# Nanobody design against a bacterial translation elongation factor EFTu-like domain-containing protein

Target sequence: MPNEETQPPEEEKLIGEITHYFSNIEVAVIELSGALKVGDSIRIVGGVETDFTQTVESMEIEHEKVKEAKAGDSVGLKVSQKIREGYKVYKV

Starting nanobody, numbered sequentially like the target: QVQLVESGGGLVQAGGSLRLSCAASGSIFSTSNMGWYRQAPGKQRELVAAISKSGYTLYADSVKGRFTLSRDNAKNTVYLQMNSLKPEDTAVYYCNVDGDVDYWGQGTQVTVSS

Co-folded model of the target and the binder:
């Protein structure tokens, strides 16, 4: 094997699951199983066709904007594509 | 048939309170997120508050701490309690059902005088 290969990309870590989606305002609610911060990239995967990555621009817990959240929190954040409850969320 | 029945609008002085109600059919209520949007003359319609079928709520920044959205599953109704009203809250308020298909009420006028 050539020695030129850098470390393989890390496996994406599952950090949550979509529990609600407000389609008119494009907001997903995620029940977290891992930490998440504003500025992180997340990948949302579900169904036959849904697999996309986006940056967390802002998020809220219980009606307040927060910069970071931990496992056990439910966070609301805007998503760039239509999604459904049960879709998985990974930290890139 | 989907039917949304809005009520509770009116004229109020700044600092006052109003409670808006929106009743929806039981099947659509139990399977849908509900919300209130508002539109002032010459402005785009904006979110005021939304509540998921399981009770998760969201609020626009401009109304946080003043407005409270709740749902009464026994009456298939959502309520928007609007306190500390400001002239900037003057708008037509629309109830919305957010599911596979969107439904909108006819709107109820809220006018806040200074």

All structures and binding effects here are computed, and only experiments could confirm them.

## Round 1

With N33T and D102Y, the nanobody is predicted to bind more weakly than the starting design. Its Asn33, in CDR1, hydrogen bonds to the backbone of target Tyr21 and rests against Phe22, while its Asp102, in CDR3, only grazes target Ser23 and Asn24. Threonine may be too short to keep the bond, but the variant cannot be placed reliably, so its contacts are unknown.

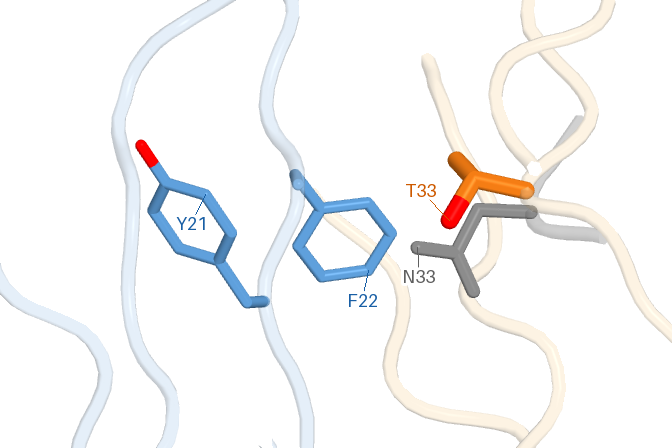
N33T overlaid on the earlier pose near Tyr21 and Phe22, with the old side chain gray, the new one orange and target residues blue. The close-ups each come from a single predicted structure, whose polar contacts are dashed; some don't hold up in repeat predictions, and the text doesn't count them.

## Round 2

S54R, Y56K and G99A together weaken predicted binding. In the starting CDR2, Ser54 hydrogen bonds to target His20, and Tyr56 lies against target His20, Phe22 and Val29 while bonding to the Gly76 backbone. Binder Gly99 has no lasting contact. The variant's position is uncertain, but a charged lysine seems a poor substitute for a ring on this largely nonpolar patch.

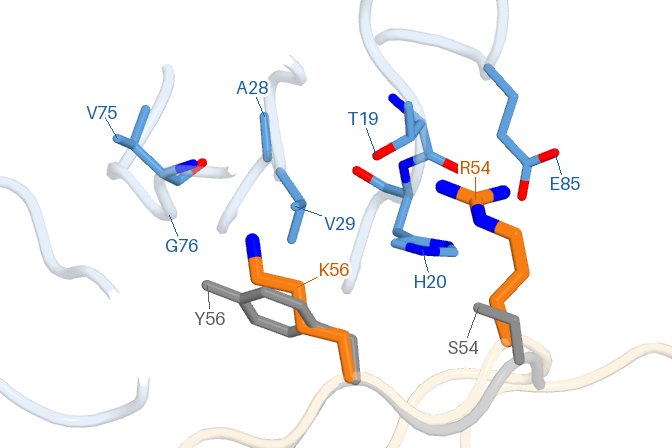
Y56K and S54R overlaid on the earlier pose, near target His20, Val29, Gly76 and Glu85.

## Round 3

The variant carrying S52Q and Y56R is expected to bind more weakly. Binder Ser52 sits close against target His20 and Phe22, where glutamine may lack room, and arginine again puts a charge in place of the Tyr56 ring. No dependable binding mode emerges to distinguish these explanations.

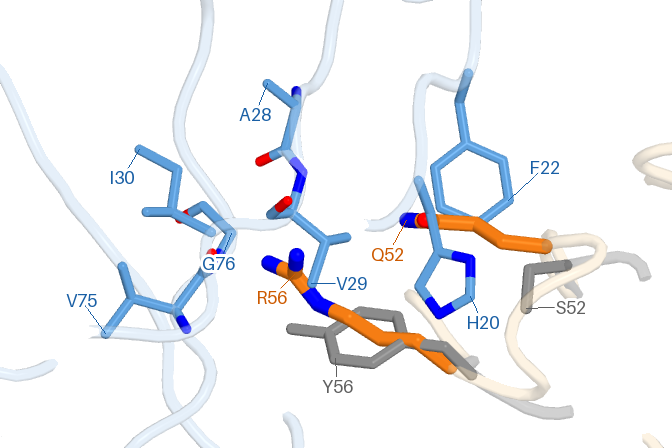
Y56R and S52Q overlaid on the earlier pose, near target His20, Phe22 and Val29.

## Round 4

Combining S52V, K53E and Y56R lowers predicted affinity. Besides altering two residues that touch target Phe22, it reverses the charge of binder Lys53, which forms a salt bridge with target Glu85. Repulsion there is plausible, although the complex is too uncertain to show it.

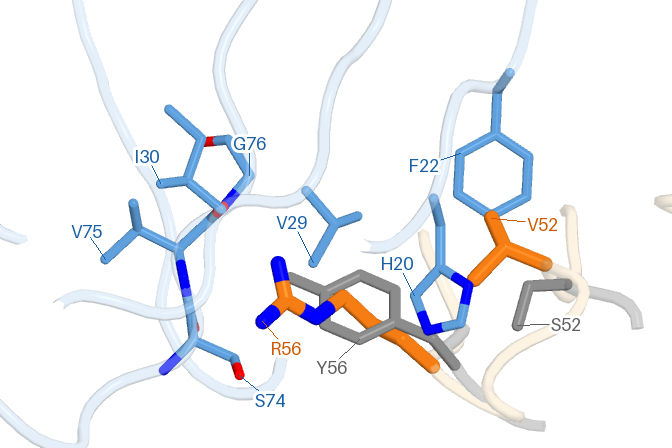
Y56R and S52V overlaid on the earlier pose, near target His20, Phe22 and Val29.

## Round 5

For N33T, Y56V and D98T, the prediction is weaker binding, and the starting design remains the best so far. In CDR3, Asp98 touches target Phe22 and hydrogen bonds to both the side chain and backbone of Ser23. The variant has no clear placement; its shorter side chains may fall short of target Tyr21, Val29 and Ser23.

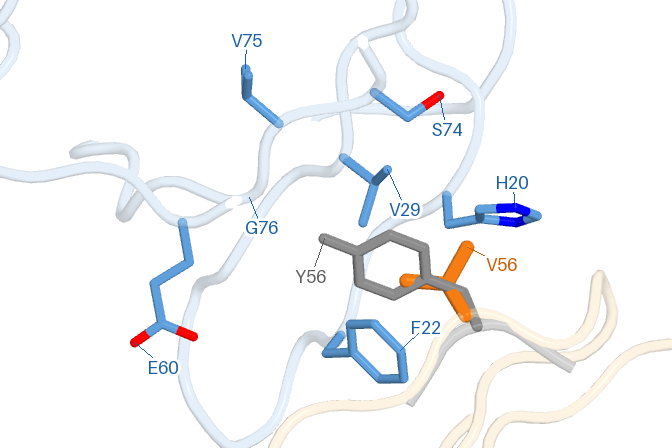
Y56V overlaid on the earlier pose, near target His20, Phe22, Val29 and Gly76.

## Round 6

With D98E and D102N, the nanobody is predicted to bind much more tightly. Glu98, one methylene longer than aspartate, keeps the bonds to target Ser23 and adds bonds to the side chain and backbone of Asn24. Binder Asn102 also hydrogen bonds to Asn24, which Asp102 only skimmed. Fuller pairing with this polar loop probably outweighs the loss of binder Tyr56's bond to target Gly76, though the credit cannot be divided. Both changes carry forward.

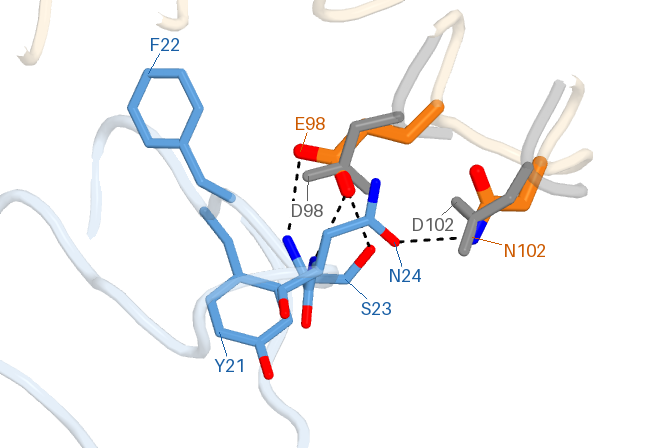
D98E and D102N beside target Phe22, Ser23 and Asn24.

## Round 7

Y56N and L58I make predicted binding much weaker than in the round 6 design. Binder Asn56 still meets target His20 and Phe22 but no longer reaches Val29. Binder Ile58 keeps leucine's contacts with target Phe22 and Val27 and adds Ile25. Elsewhere, Ser52 loses a hydrogen bond to target His20, and Glu98 loses contact with target Phe22. Since position 58 gains contact, removal of the ring is the likelier cause.

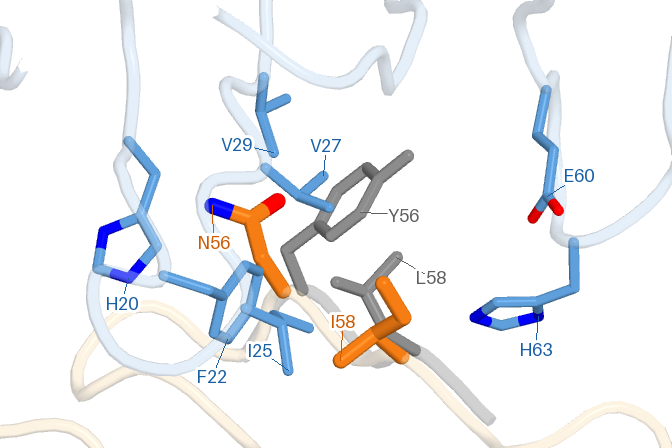
Y56N and L58I among target His20, Phe22, Ile25, Val27 and Val29.

## Round 8

The CDR2 changes S52T, T57I and L58I tighten predicted binding, and all three enter the best design so far. Ile58 again touches target Phe22, Ile25 and Val27, a cluster well suited to a branched hydrocarbon. Ile57 keeps its backbone bond to target His63 and trades threonine's side-chain bond for nonpolar contact. Thr52 stays against target His20 and Phe22.

Binder residues 52 and 54 stop hydrogen bonding to target His20, and Asn33 takes over, leaving the target's Tyr21 backbone. Binder Tyr56 moves off His20 and regains its bond to target Gly76. Better nonpolar packing may explain the gain, and Ile58's presence here points further to Y56N as the problem in round 7.

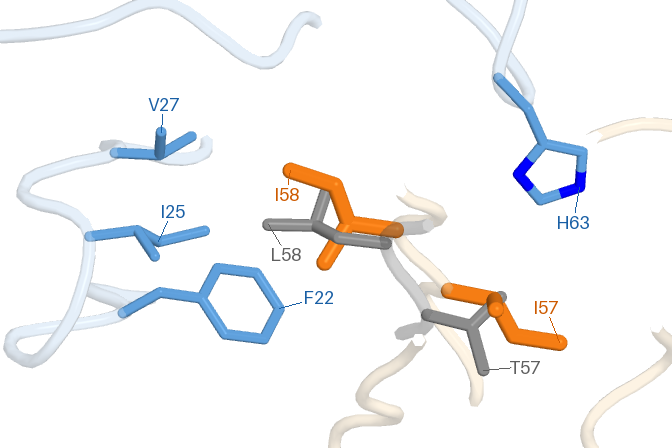
L58I and T57I beside target Phe22, Ile25, Val27 and His63.

## Round 9

N33P with E98D is predicted to bind far more weakly than the round 8 design. Proline cannot supply binder Asn33's hydrogen bond to target His20, and it constrains the backbone. Aspartate at 98 restores the shorter side chain that previously bonded to target Ser23 but not Asn24. Either could matter, as the variant's orientation is unresolved.

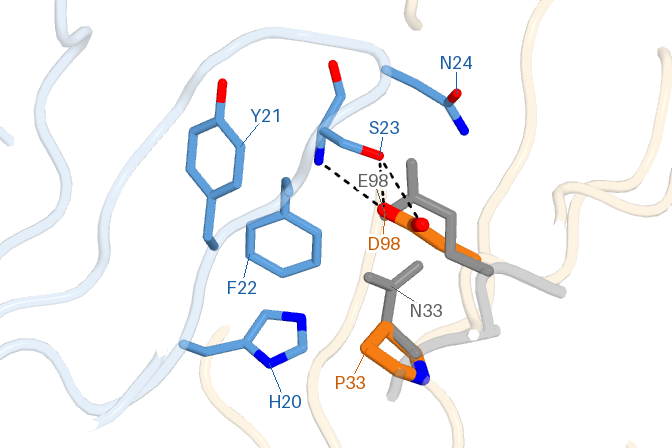
E98D and N33P beside target His20, Phe22, Ser23 and Asn24.

## Round 10

After T52S, G55D and Y56F, the nanobody is expected to bind more tightly, and this becomes the best design so far. Lacking a hydroxyl, binder Phe56 gives up the bond to the target's Gly76 backbone. It also leaves Phe22, keeps Val29 and Ser74, and now lies against Val75 and Gly76. The ring may settle better on this strand without a polar tip. Binder Ser52 touches target His20 and Phe22 as threonine did, and Asp55 makes no persistent contact, so the contacts do not reveal their share of the gain.

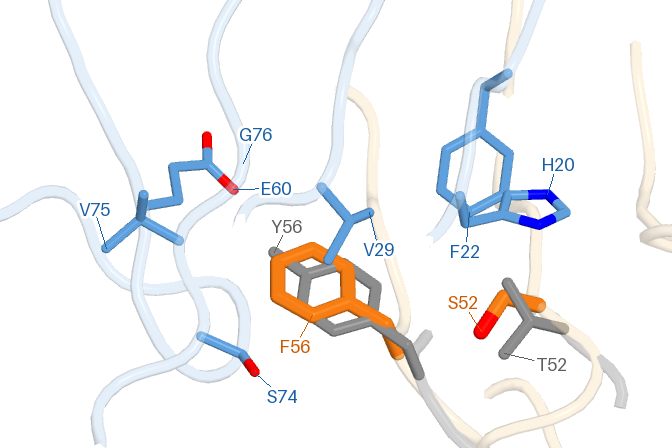
Y56F and T52S near target His20, Phe22, Val29 and Ser74 to Gly76.

## Round 11

Predicted affinity falls sharply from the round 10 design with N33P, I57F and I58S. Small, polar serine would leave much of target Phe22, Ile25 and Val27 uncovered, and proline again removes the amide that bonds to target His20. Binder Ile57 by now only brushes target His63, so it has little to lose. The variant's own contacts cannot be trusted.

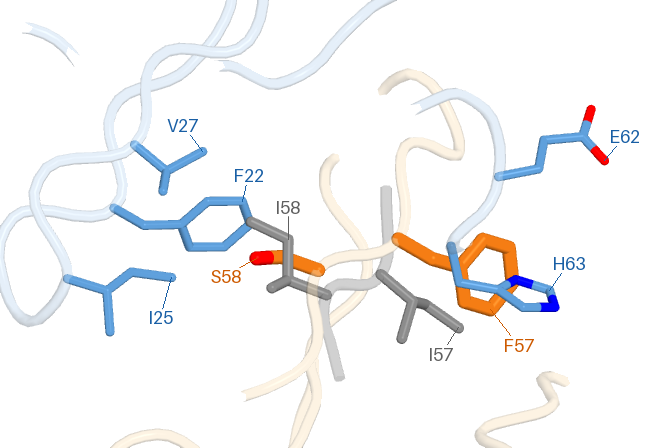
I58S and I57F near target Phe22, Ile25, Val27 and His63.

## Round 12

N33R, F56I and E98M give much weaker predicted binding. Arginine may crowd target His20 and Phe22, isoleucine lacks the flat face that Phe56 presents to the target strand, and methionine cannot reproduce Glu98's bonds to target Ser23 and Asn24. Without a reliable complex, these remain inferences.

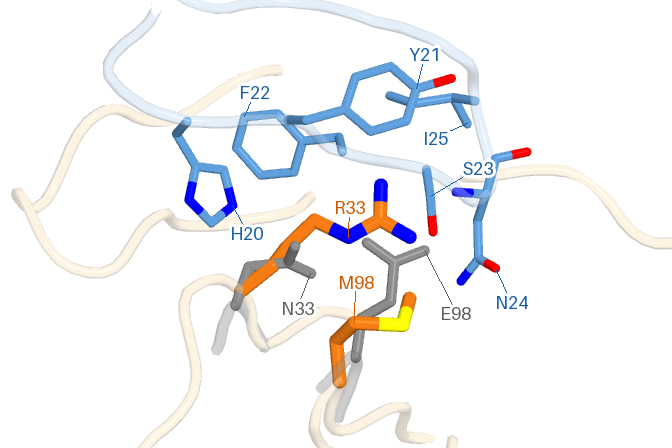
E98M and N33R overlaid on the earlier pose, along target His20 to Ile25.

## Round 13

A design with K53G, I58K and N102K is predicted to bind far more weakly. Glycine removes the salt bridge to target Glu85, Lys58 would bring a charge to the target's nonpolar Phe22, Ile25 and Val27, and Lys102 replaces an amide bonded to target Asn24. How the variant would sit is unclear.

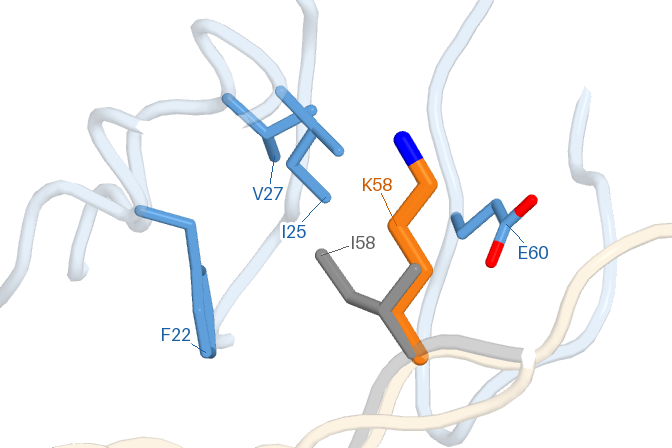
I58K overlaid on the earlier pose, near target Phe22, Ile25, Val27 and Glu60.

## Round 14

I51E, N96Q and N102T greatly weaken predicted binding. Binder Asn96 and Asn102 both hydrogen bond to target Asn24, whereas Gln96 and Thr102 hardly reach it. Binder Tyr37 and Glu98 also lose their bonds to Asn24, suggesting a network that depends on precise side-chain geometry. Binder position 51 only grazes target Phe22 before and after, although glutamate there could disturb the nanobody's core.

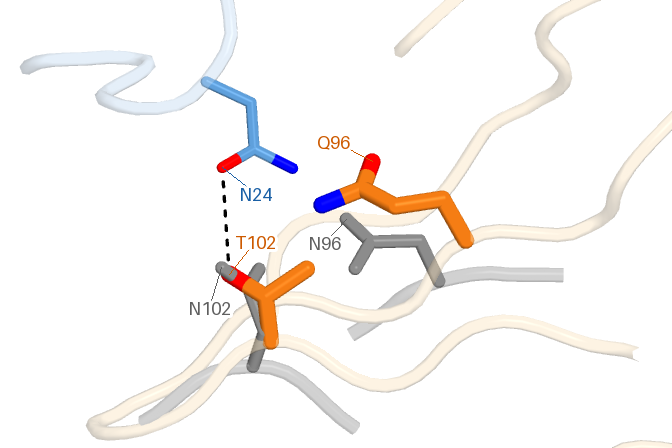
N96Q and N102T beside target Asn24.

## Round 15

Much weaker binding is predicted for S32H, F56M and E98D. Binder Met56 touches target His20 and Val29 but abandons Ser74, Val75 and Gly76. Asp98 bonds only to target Ser23, supporting the idea that glutamate's length is needed to engage Asn24. His32 loses serine's faint contact with target His20, and Asn33 shifts from His20 back to the target's Tyr21 backbone. A new contact between binder Trp104 and target Asn24 apparently does not compensate.

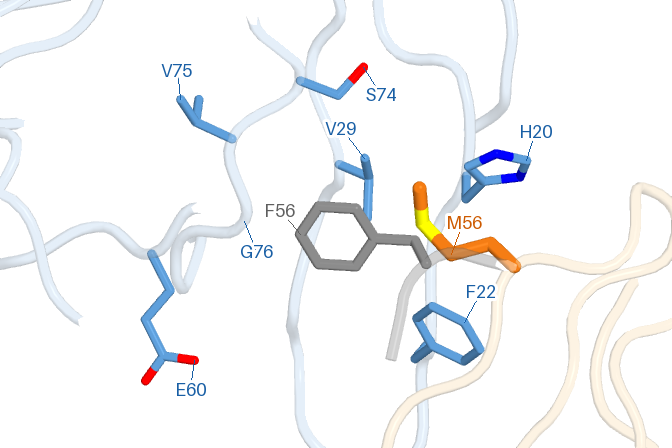
F56M near target His20, Val29 and Ser74 to Gly76.

## Round 16

With N33S and N102R, computed binding is far weaker. Both changes replace binder asparagines that hydrogen bond to the target, at His20 and Asn24 respectively. Serine may be too short and arginine too long, though the variant adopts no convincing position in which to check.

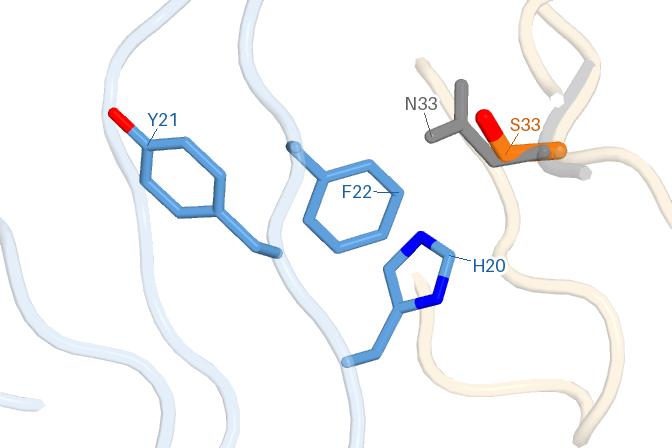
N33S beside target His20, Tyr21 and Phe22.

## Round 17

The combination of A50S, F56G and E98Y is expected to bind much more weakly. Serine adds polarity where binder Ala50 meets target Phe22, glycine removes the ring covering target Val29, and tyrosine puts bulk where a carboxylate pairs with target Ser23 and Asn24. The modelled arrangement is too doubtful to separate their effects.

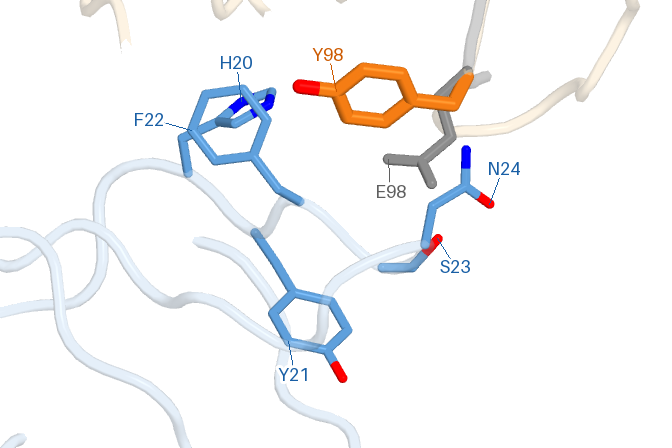
E98Y overlaid on the earlier pose, along target His20 to Asn24.

## Round 18

N33S, F56Y and E98L sharply reduce predicted affinity, and the variant cannot be located on the target with confidence. Tyrosine at 56 supported well-defined complexes earlier, so the other changes are stronger suspects. Leucine's side chain cannot hydrogen bond to target Ser23 or Asn24, and serine may miss target His20.

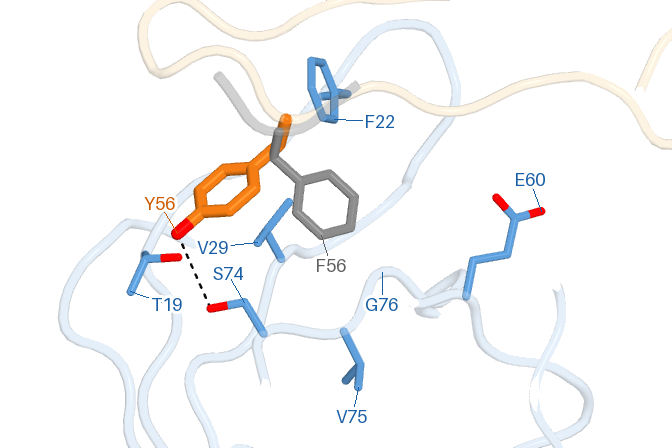
F56Y near target Phe22, Val29 and Ser74 to Gly76.

## Round 19

With N33L, F56V and E98T, the nanobody is predicted to bind far more weakly. Leucine resembles asparagine in size but cannot hydrogen bond to target His20. Valine offers target Val29 less surface than a ring, and threonine probably cannot span target Ser23 and Asn24. The resulting interface is undefined.

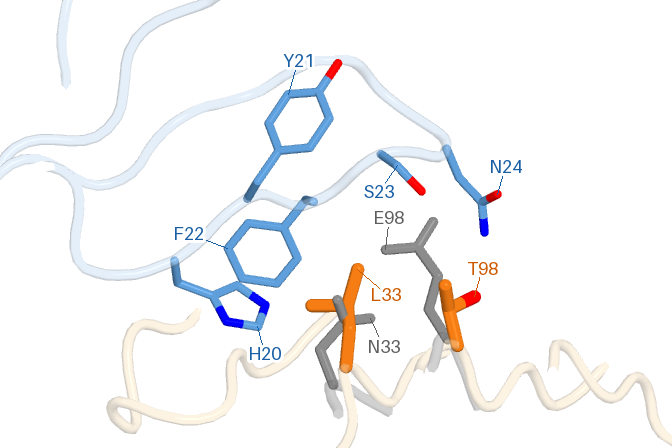
E98T and N33L overlaid on the earlier pose, along target His20 to Asn24.

## Final design

The best design overall comes from round 10 and carries G55D, Y56F, T57I, L58I, D98E and D102N. Its interface is confidently modelled, and it is predicted to bind much more tightly than the starting nanobody.

Final sequence: QVQLVESGGGLVQAGGSLRLSCAASGSIFSTSNMGWYRQAPGKQRELVAAISKSDFIIYADSVKGRFTLSRDNAKNTVYLQMNSLKPEDTAVYYCNVEGDVNYWGQGTQVTVSS

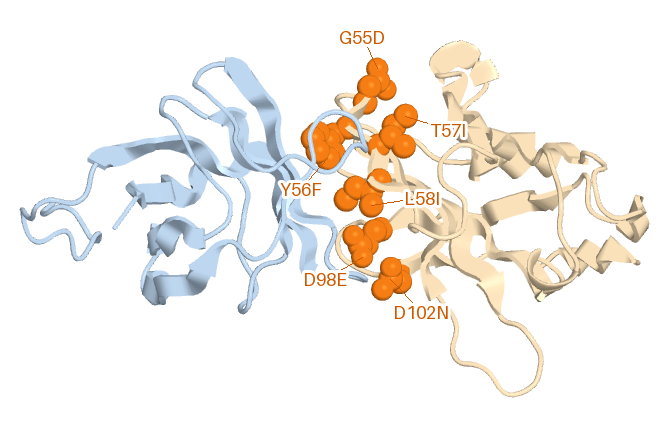
The whole final complex, with the target pale blue, the binder pale orange and side chains that differ from the start as orange spheres.

## What the target wants from a binder

Every round combines changes, so preferences at single positions are inferred. At the target's Ser23 and Asn24 loop, the predictions favor polar partners of the proper length: binder Glu98, Asn96 and Asn102, supported by framework Tyr37. On the neighboring nonpolar surface, they favor an aromatic ring at 56, best seen with phenylalanine against target Val29 and Ser74 to Gly76, and isoleucine at 58 against target Phe22, Ile25 and Val27.

The favored designs keep small binder residues at 50 and 52 beside target Phe22, and Asn33 to bond with target His20. The final model also pairs binder Lys53, Lys64 and Asp61 with target Glu85, Glu60 and Lys65, respectively, although only Lys53 was varied.

The predictions disfavor designs that replace Asn33 or Lys53, remove the ring at 56, put polar or charged groups at 58, or exchange Glu98 for a shorter, nonpolar or aromatic side chain.